Mutating an antibody Fv against the molybdopterin synthase sulfur carrier subunit

Target, from Erythrobacteraceae: MKQGIRIVYLGRLAEVAGKPESEIGSSFGELDWPDILAVLDNHVADGLADAVRDERVKVALNGAVLADRESLVARNGDEVAFLPPVSGG

Starting Fv: VH: QVQLVQSGAEVKKPGSSVKVSCKASGGTFSLAEISWVRQAPGQGLEYLGEVLLRSGKANYNKKFKGRVTITADKSTSTAYMELSSLRSEDTAVYYCARRDFEIDDDPDPEVYWGQGTMVTVSS VL: DVVMTQSPLSLPVTLGQPASISCRSSQSFPESLLFSQLNWFQQRPGQSPRRLIYKNSIPDSGVPDRFSGSGSGTDFTLKISRVEAEDVGVYYCMQELEGSQTFGQGTKLEIK

Here is the predicted structure of the unmutated complex.
């Protein structure tokens, strides 16, 4: 069963987003990295897109961390997780 | 406060092309989806395709493949629909419509329609 | 390709009476898909279309309570509980699926 694109915010990114996750519906069926950032900036929370742009933030698509996050293409039914850098506490 | 303003009516000869514009104003979202729908006199609505304003990425109804080109200029918030090799059966009112993305349980963004552009193809 | 079939195509109704319009899709769509949803539009004479219902059953902003949508799978229904003179027009269902929109043929609602 297909669903929208599920965005998961881990660690401090959930605090910036104000929630642990979002789900995005798109008639195009897919969103790329710039599209995702625009959605975060316009629809989720002030400062979230900038926090995610931090190059130390990793992106996982369906559980697989992307070597190049700017190559992200998410389709309806996919999960995109944003993983902040681990600082030990 | 979102408004869609389309270019004016056009009269075209068979075999020529028409390009209709749809300028979006108002709203805070850069990631708008602009759809194009036409309606021949006395007929129903027919989807042509759509474009994502930010990226210029377009999807097309396969029925019009090769004749329709939909583009966007994000700097002017304007979408364009060009239909080539015009025939008399392409006589219709052409509408653009805008919808922003849906997110979670937030209220679905309103759908805004342009005023329509009459394109008459006369031999 | 998805085909949307509306019934009836012409619907004469007495003021104050209920009206019901059916829409059948050639393909079944899961209920939980945000982007794959059934919409209903109203087009009054001489006007641009207006969305009434999205996601099968959710009324759009400013839509009177007398309009309701229901259905799932392949069968969908728009109901008007008490038809008013301003409801005259053509009603379209539209299935939205990943980068494509498909309209039904339209149902012309008239006051008899």
């Amino acid at each position: 069963m297909k669903q929208g694109i599920r965005i998961v915010y881990l660690g401090r990114l959930a605090e910036v987003a104000g929630k642990p996750e979002s789900e995005i519906g798109s008639s195009f069926g897919e969103l790329d990295w710039p599209d995702i950032l625009a959605v975060l900036d316009n629809h989720v929370a002030d400062g979230l897109a900038d926090a995610v742009r931090d190059e130390r933030v990793k992106v996982a698509l369906n559980g697989a961390v992307l070597a190049d996050r700017e190559s992200l293409v998410a389709r309806n039914g996919d999960e995109v997780a944003f993983l902040p850098p681990v600082s030990g506490g | 406060q979102v408004q869609l303003v389309q270019s004016g009516a056009e009269v075209k000869k068979p075999g020529s092309s028409v390009k209709v514009s749809c300028k979006a104003s108002g709203g805070t979202f850069s990631l708008a989806e602009i759809s194009w729908v036409r309606q021949a006199p006395g007929q129903g609505l027919e989807y042509l395709g759509e474009v994502l304003l930010r990226s210029g990425k377009a999807n097309y109804n396969k029925k019009f493949k090769g004749r329709v080109t939909i583009t966007a200029d994000k700097s002017t918030s304007t979408a364009y629909m060009e239909l080539s090799s015009l025939r008399s059966e392409d006589t219709a009112v052409y509408y653009c419509a805008r919808r922003d993305f849906e997110i979670d349980d937030d209220p679905d963004p309103e759908v805004y329609w342009g005023q329509g552009t009459m394109v008459t193809v006369s031999s | 390709d998805v085909v949307m079939t509306q019934s009836p195509l012409s619907l004469p109704v007495t003021l104050g009476q209920p009206a019901s319009i059916s829409c059948r899709s050639s393909q079944s769509f899961p209920e939980s898909l945000l982007f794959s949803q059934l919409n209903w539009f109203q087009q009054r004479p001489g006007q641009s279309p207006r969305r009434l219902i999205y996601k099968n059953s959710i009324p759009d902003s400013g839509v009177p309570d007398r309009f309701s949508g229901s259905g799932s799978g392949t069968d969908f229904t728009l109901k008007i509980s008490r038809v008013e003179a301003e409801d005259v027009g053509v009603y379209y269902c539209m299935q939205e699926l990943e980068g494509s929109q498909t309209f039904g043929q339209g149902t012309k609602l008239e006051i008899k």

The site centered on a target strand (S22 to I24), the loop after it (G25 to D32) and a helical face bearing D35, V39 and H43. Below, antibody residues are marked HC or LC for heavy or light chain, and unmarked residues are the target's. Numbering is sequential along each chain.

In the starting Fv, CDR-H3 ran beside the strand, CDR-H2 surrounded F28, and HC L31 rested against the helix. The light chain met the loop, the target's N-terminus and N76. All structures and binding outcomes described here came from a model, and none was measured. Each mutant was compared with its parent, the best design up to that point.

1. LC L33K was predicted to bind about as well as the parent and was not kept. The leucine, in CDR-L1, had lain against K2 and Q3, whereas the lysine found no lasting partner. Those peripheral contacts apparently contributed little.

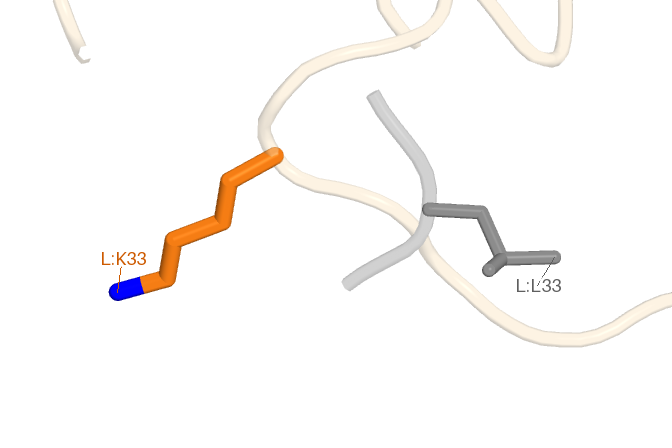
LC L33K, with the old binder laid onto the new pose, the old side chain gray and the new one orange; target residues, blue in close-ups, are too distant to be drawn here. Throughout, dashed lines are the polar contacts of just the one model drawn; the discussion ignores those that don't recur across predictions.

2. HC D100E left predicted binding essentially unchanged, so the parent stayed. The CDR-H3 aspartate had made no steady contact, and the longer glutamate only grazed H43. A salt bridge appeared between HC K57 and D35, without evident benefit.

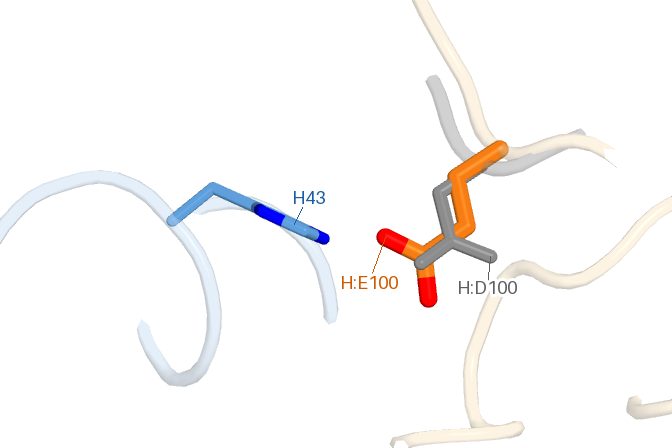
HC D100E with target H43.

3. HC V51Q with HC R54F was computed to be unfavorable and was discarded. In the parent's CDR-H2, the valine had brushed F28 and the arginine had leaned on P34. The mutant could not be placed with confidence, so its contacts offered no explanation. Removing a positive charge near the acidic D35 may have mattered, as may a polar replacement for valine, but neither mutation was tested alone.

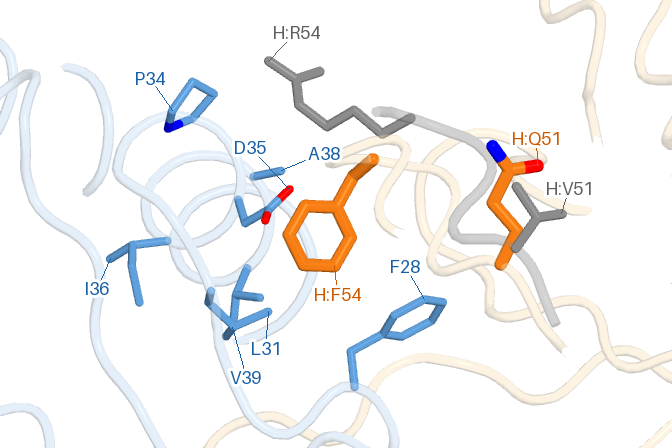
HC R54F and HC V51Q laid onto the parent's pose, with target residues including F28, P34 and D35.

4. HC N59R was computed to be neutral and was not adopted. Like the asparagine, the arginine lay against F28 from CDR-H2, and it added a hydrogen bond to that residue's backbone. LC F35 also reached G4. Extra contacts did not in themselves improve the prediction.

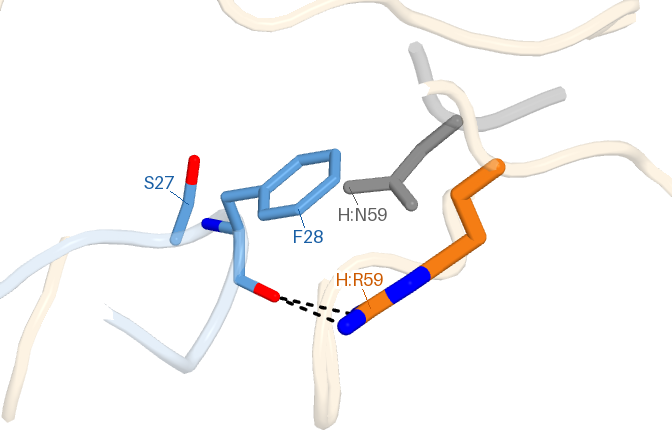
HC N59R with target S27 and F28.

5. LC F35V with LC E98S was about as likely to bind as the parent, by the model, and was set aside. The valine gave up the phenylalanine's contacts with K2, S26 and N76. In CDR-L3, the serine lost the glutamate's salt bridge to K2 and its contact with G29, and only skimmed S27. Either these interactions were dispensable in this parent, or a new salt bridge from HC K57 to D32 offset their loss.

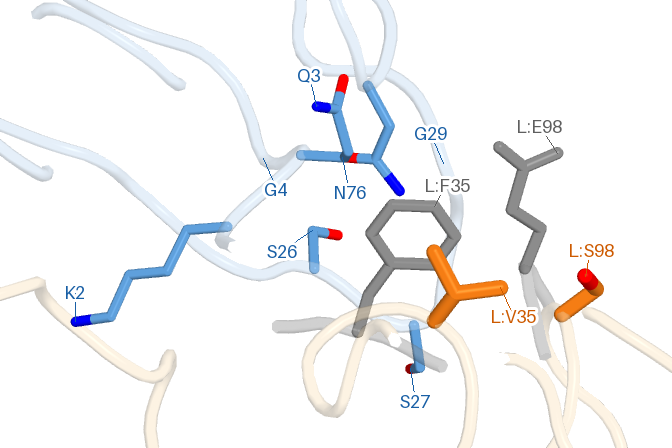
LC F35V and LC E98S with target residues including K2, S26, S27, G29 and N76.

6. LC S32Y with LC L34Y was predicted to bind better and became the parent. LC S32 had scarcely reached M1 and K2, and its replacement made no steady contact. LC L34 had touched E23, whereas LC Y34 lay against K2, Q3, N76 and G77 and formed a backbone hydrogen bond with Q3. Elsewhere, LC E98 gained a hydrogen bond to N76, and HC K57 a salt bridge to D32. The broad ring of LC Y34 may have helped reseat CDR-L1, although the two mutations were not separated.

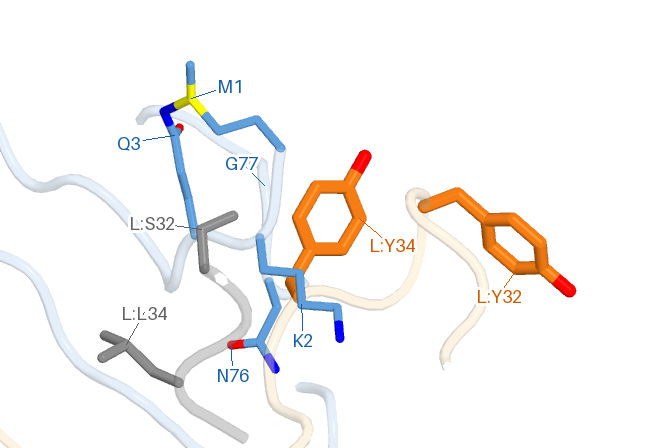
LC L34Y and LC S32Y, with the old binder laid onto the new pose, beside target M1, K2, Q3, N76 and G77.

7. LC E98Y was predicted to destabilize the complex and was rejected. The glutamate had contacted G29 and N76, hydrogen bonding to the latter. The tyrosine only brushed S27, and LC E96 lost its contact with that serine. Since LC E98S had been tolerated in mutant 5, either the glutamate had grown more important once it bonded to N76, or the bulky ring fitted poorly.

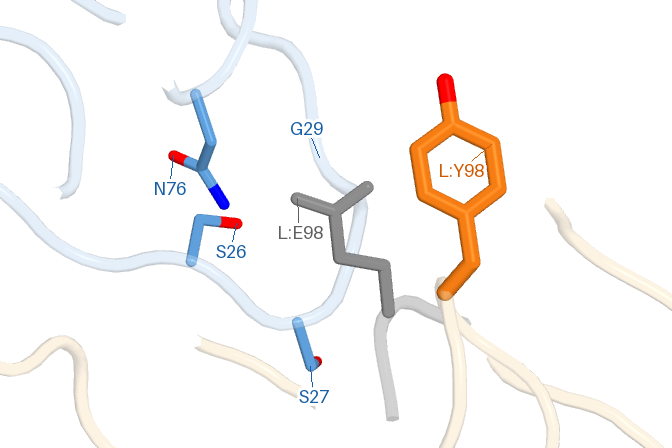
LC E98Y with target S26, S27, G29 and N76.

8. HC A58I with LC F35T was far less likely to bind, by the model, and was dropped. The alanine had sat at the edge of F28, and the phenylalanine had covered G25, S26 and S27. No reliable pose emerged for the mutant. Isoleucine may have crowded CDR-H2, or threonine may have left the target loop uncovered. Loss of the ring could not simply be blamed, because LC F35V had been tolerated in mutant 5, on an earlier parent.

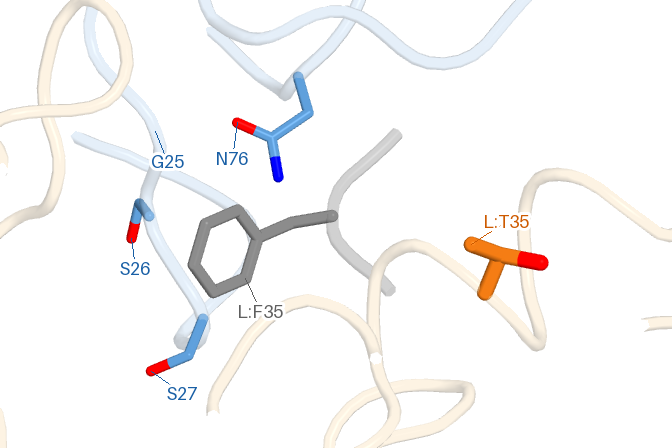
LC F35T laid onto the parent's pose, with target G25, S26, S27 and N76.

9. HC L52H with LC S36Y was predicted to bind worse, and the parent was retained. The leucine had formed part of the surface around F28, while the CDR-L1 serine had no steady contact. The mutant's placement was too uncertain to interpret. A more polar histidine may have suited the phenyl ring less well, but the added bulk in CDR-L1 could also have been responsible.

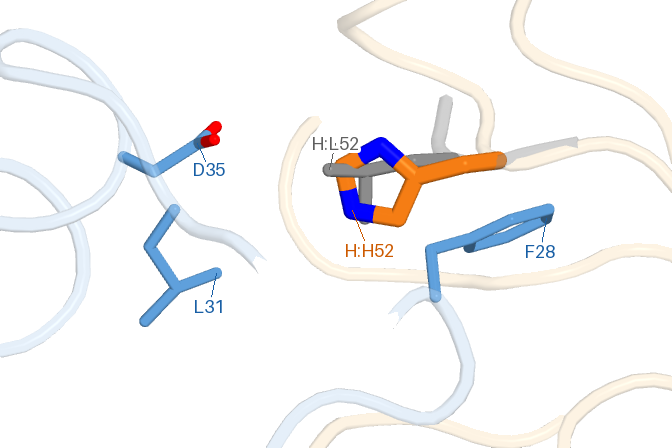
HC L52H with target F28, L31 and D35.

10. HC D104N with LC E98S was computed to be unfavorable and was not kept. The aspartate had tied CDR-H3 to the strand through hydrogen bonds to the E23 backbone, contact with S22 and a salt bridge to nearby K19. The glutamate had engaged G29 and N76. The model gave no dependable structure, but neutral asparagine cannot form a salt bridge, and serine was probably too short to reach N76. Either loss could have contributed.

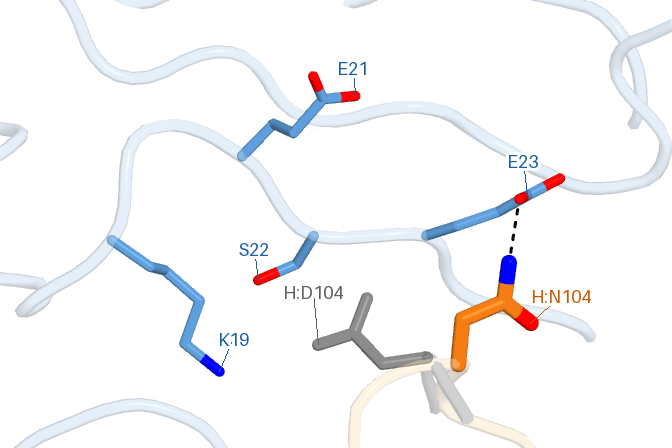
HC D104N with target K19, E21, S22 and E23.

11. HC E33I with HC E102T was predicted to stabilize the complex, and both mutations were carried forward. In CDR-H1, the glutamate's hydrogen bonds to S26 and S27 gave way to nonpolar contact between isoleucine and F28. In CDR-H3, the threonine preserved the backbone pairing with G25 and added a side-chain hydrogen bond to the same backbone, while LC F35 lost contact with G25. Each new side chain plausibly suited its partner, and shedding two negative charges near an acidic site may also have helped. Their individual shares remained unknown.

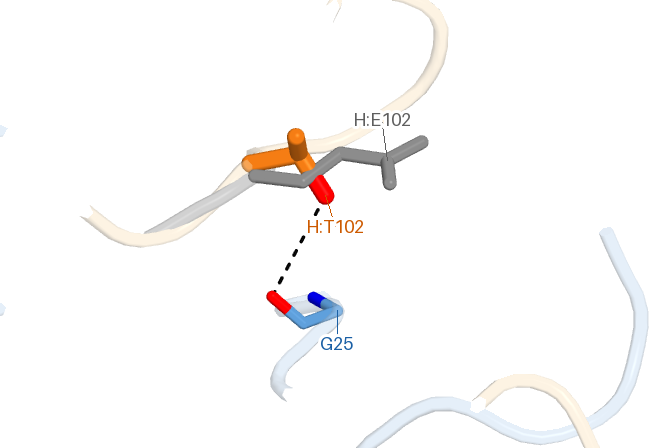
HC E102T with target G25.

12. HC F101V was more likely to bind, by the model, and became the parent. The CDR-H3 phenylalanine had contacted I24, S26 and target L31. The valine kept the first two and met V39 in place of the third. HC S30 now settled against N42 and H43, with a hydrogen bond to the histidine, although HC L31 lost contact with A38. The smaller hydrophobic side chain may have let CDR-H1 sit better against the end of the helix.

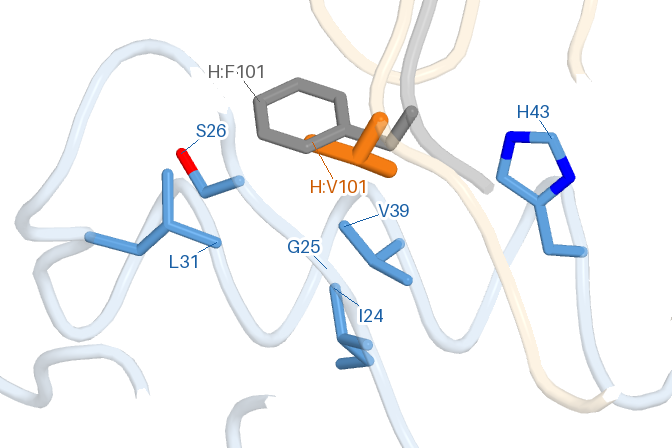
HC F101V with target residues including I24, S26, L31, V39 and H43.

13. HC L52M with HC D100Y was predicted to bind worse and was discarded. The methionine contacted F28 as the leucine had. The aspartate, however, had by now acquired a hydrogen bond to H43, and the tyrosine found no lasting partner. HC S30 also lost its hold on N42 and H43. New contacts from HC L31 to A38 and a salt bridge from HC R54 to D32 did not compensate. Disruption around H43 was a plausible cause, though a cost from the methionine could not be excluded.

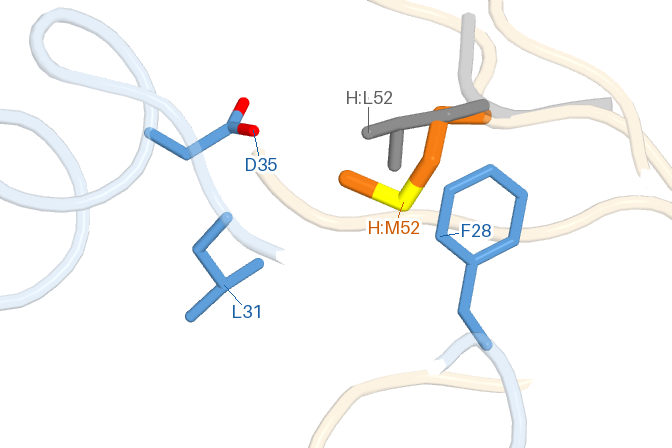
HC L52M with target F28, L31 and D35.

14. HC V101I with LC E98P was predicted to destabilize the complex, so the parent stayed. The isoleucine retained the valine's contacts with I24, S26 and V39 and also reached H43, against which HC S30 no longer rested. The proline lost the hydrogen bond to N76 and made only glancing contacts with that residue and with S27 to G29. This loss echoed mutant 7, but the larger isoleucine may also have interfered at H43.

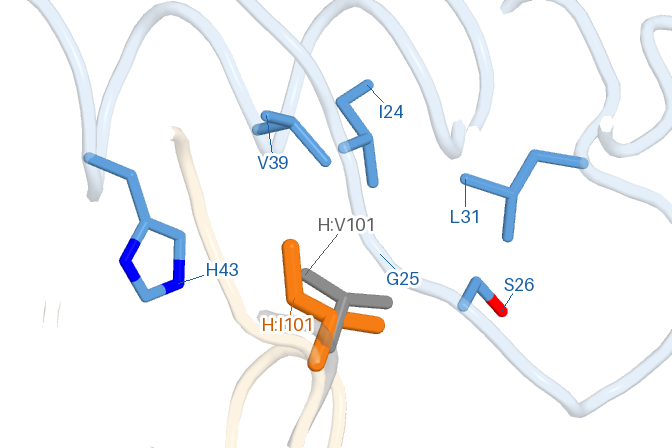
HC V101I with target residues including I24, S26, V39 and H43.

15. HC L31D with HC V51L was computed to be strongly unfavorable and was rejected. HC L31 had nestled against target L31, D35 and V39, whereas the valine had only grazed F28. The mutant had no trustworthy pose. In the parent's arrangement, aspartate would put a negative charge against two nonpolar side chains and beside another acid, a likely penalty. However, both mutants that replaced HC V51 fared poorly, so that position may also have mattered.

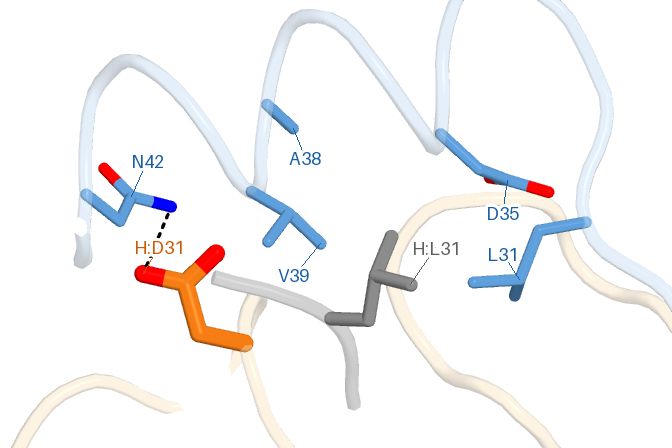
HC L31D with target L31, D35, A38, V39 and N42.

16. HC R99N with HC I103S was predicted to bind far worse and was not adopted. In CDR-H3, the asparagine lost the arginine's hydrogen bond to S27, and the serine replaced the isoleucine's firm contact with H43 by faint ones with E23, I24 and H43. Packing was also lost between HC S30 and H43, HC L31 and V39, and LC Y34 and N76. HC V101 reached H43 and HC D105 formed a salt bridge with K19, but these gains were insufficient. Shortening the two side chains seemed to unsettle the interface well beyond their own loop.

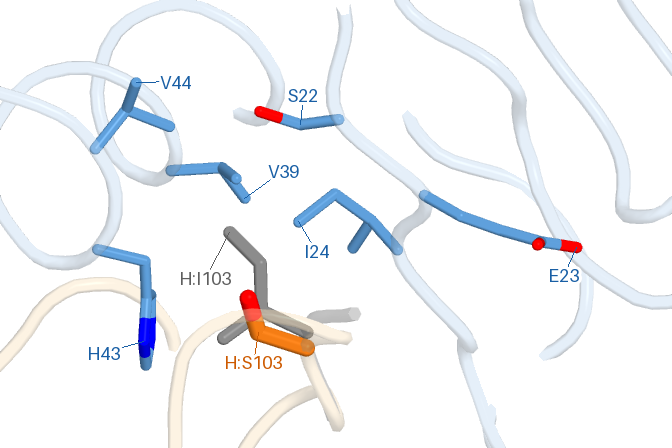
HC I103S with target residues including E23, I24, V39 and H43.

The best design was mutant 12, which carried LC S32Y, LC L34Y, HC E33I, HC F101V and HC E102T. It was predicted to bind far better than the starting Fv, and its modelled interface was of moderate confidence.

Final Fv: VH: QVQLVQSGAEVKKPGSSVKVSCKASGGTFSLAIISWVRQAPGQGLEYLGEVLLRSGKANYNKKFKGRVTITADKSTSTAYMELSSLRSEDTAVYYCARRDVTIDDDPDPEVYWGQGTMVTVSS VL: DVVMTQSPLSLPVTLGQPASISCRSSQSFPEYLYFSQLNWFQQRPGQSPRRLIYKNSIPDSGVPDRFSGSGSGTDFTLKISRVEAEDVGVYYCMQELEGSQTFGQGTKLEIK

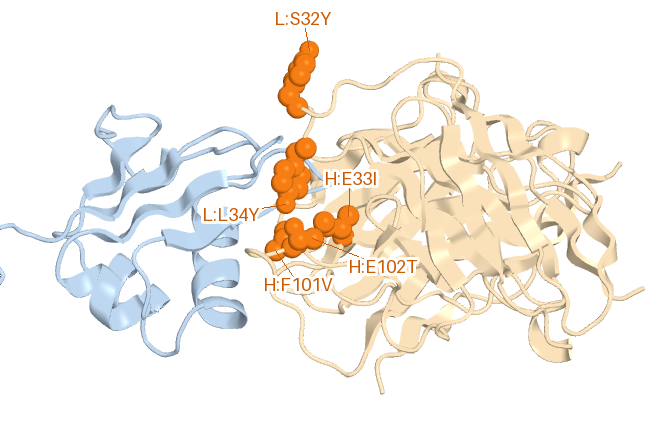
The final complex, with the target pale blue, the Fv pale orange and the side chains that differ from the start as orange spheres.

The predictions favored a binder that surrounds F28 with nonpolar surface, including HC I33 and HC L52, and meets V39 with HC L31 and a compact hydrophobic residue at HC 101, where valine outperformed phenylalanine. Along the strand and loop, they favored backbone pairing from HC D104 to E23, HC T102 to G25 and LC G99 to S27. Matched polar groups completed the modelled interface: HC D104 with K19, HC K57 with D32 and D35, HC R99 with S27, and HC S30 and HC D100 with H43, beside the nonpolar HC I103. In the light chain, the preferred design set the aromatic LC Y34 and the hydrogen-bonding LC E98 against N76, with LC F35 over the loop.

The clearest single change to avoid was tyrosine at LC 98. Evidence from paired mutations also argued against an acid at HC 31, replacement of HC V51 or HC L52, bulk at HC 58 or HC 100, threonine at LC 35, loss of the charge at HC 104, and short polar residues at HC 99 and HC 103.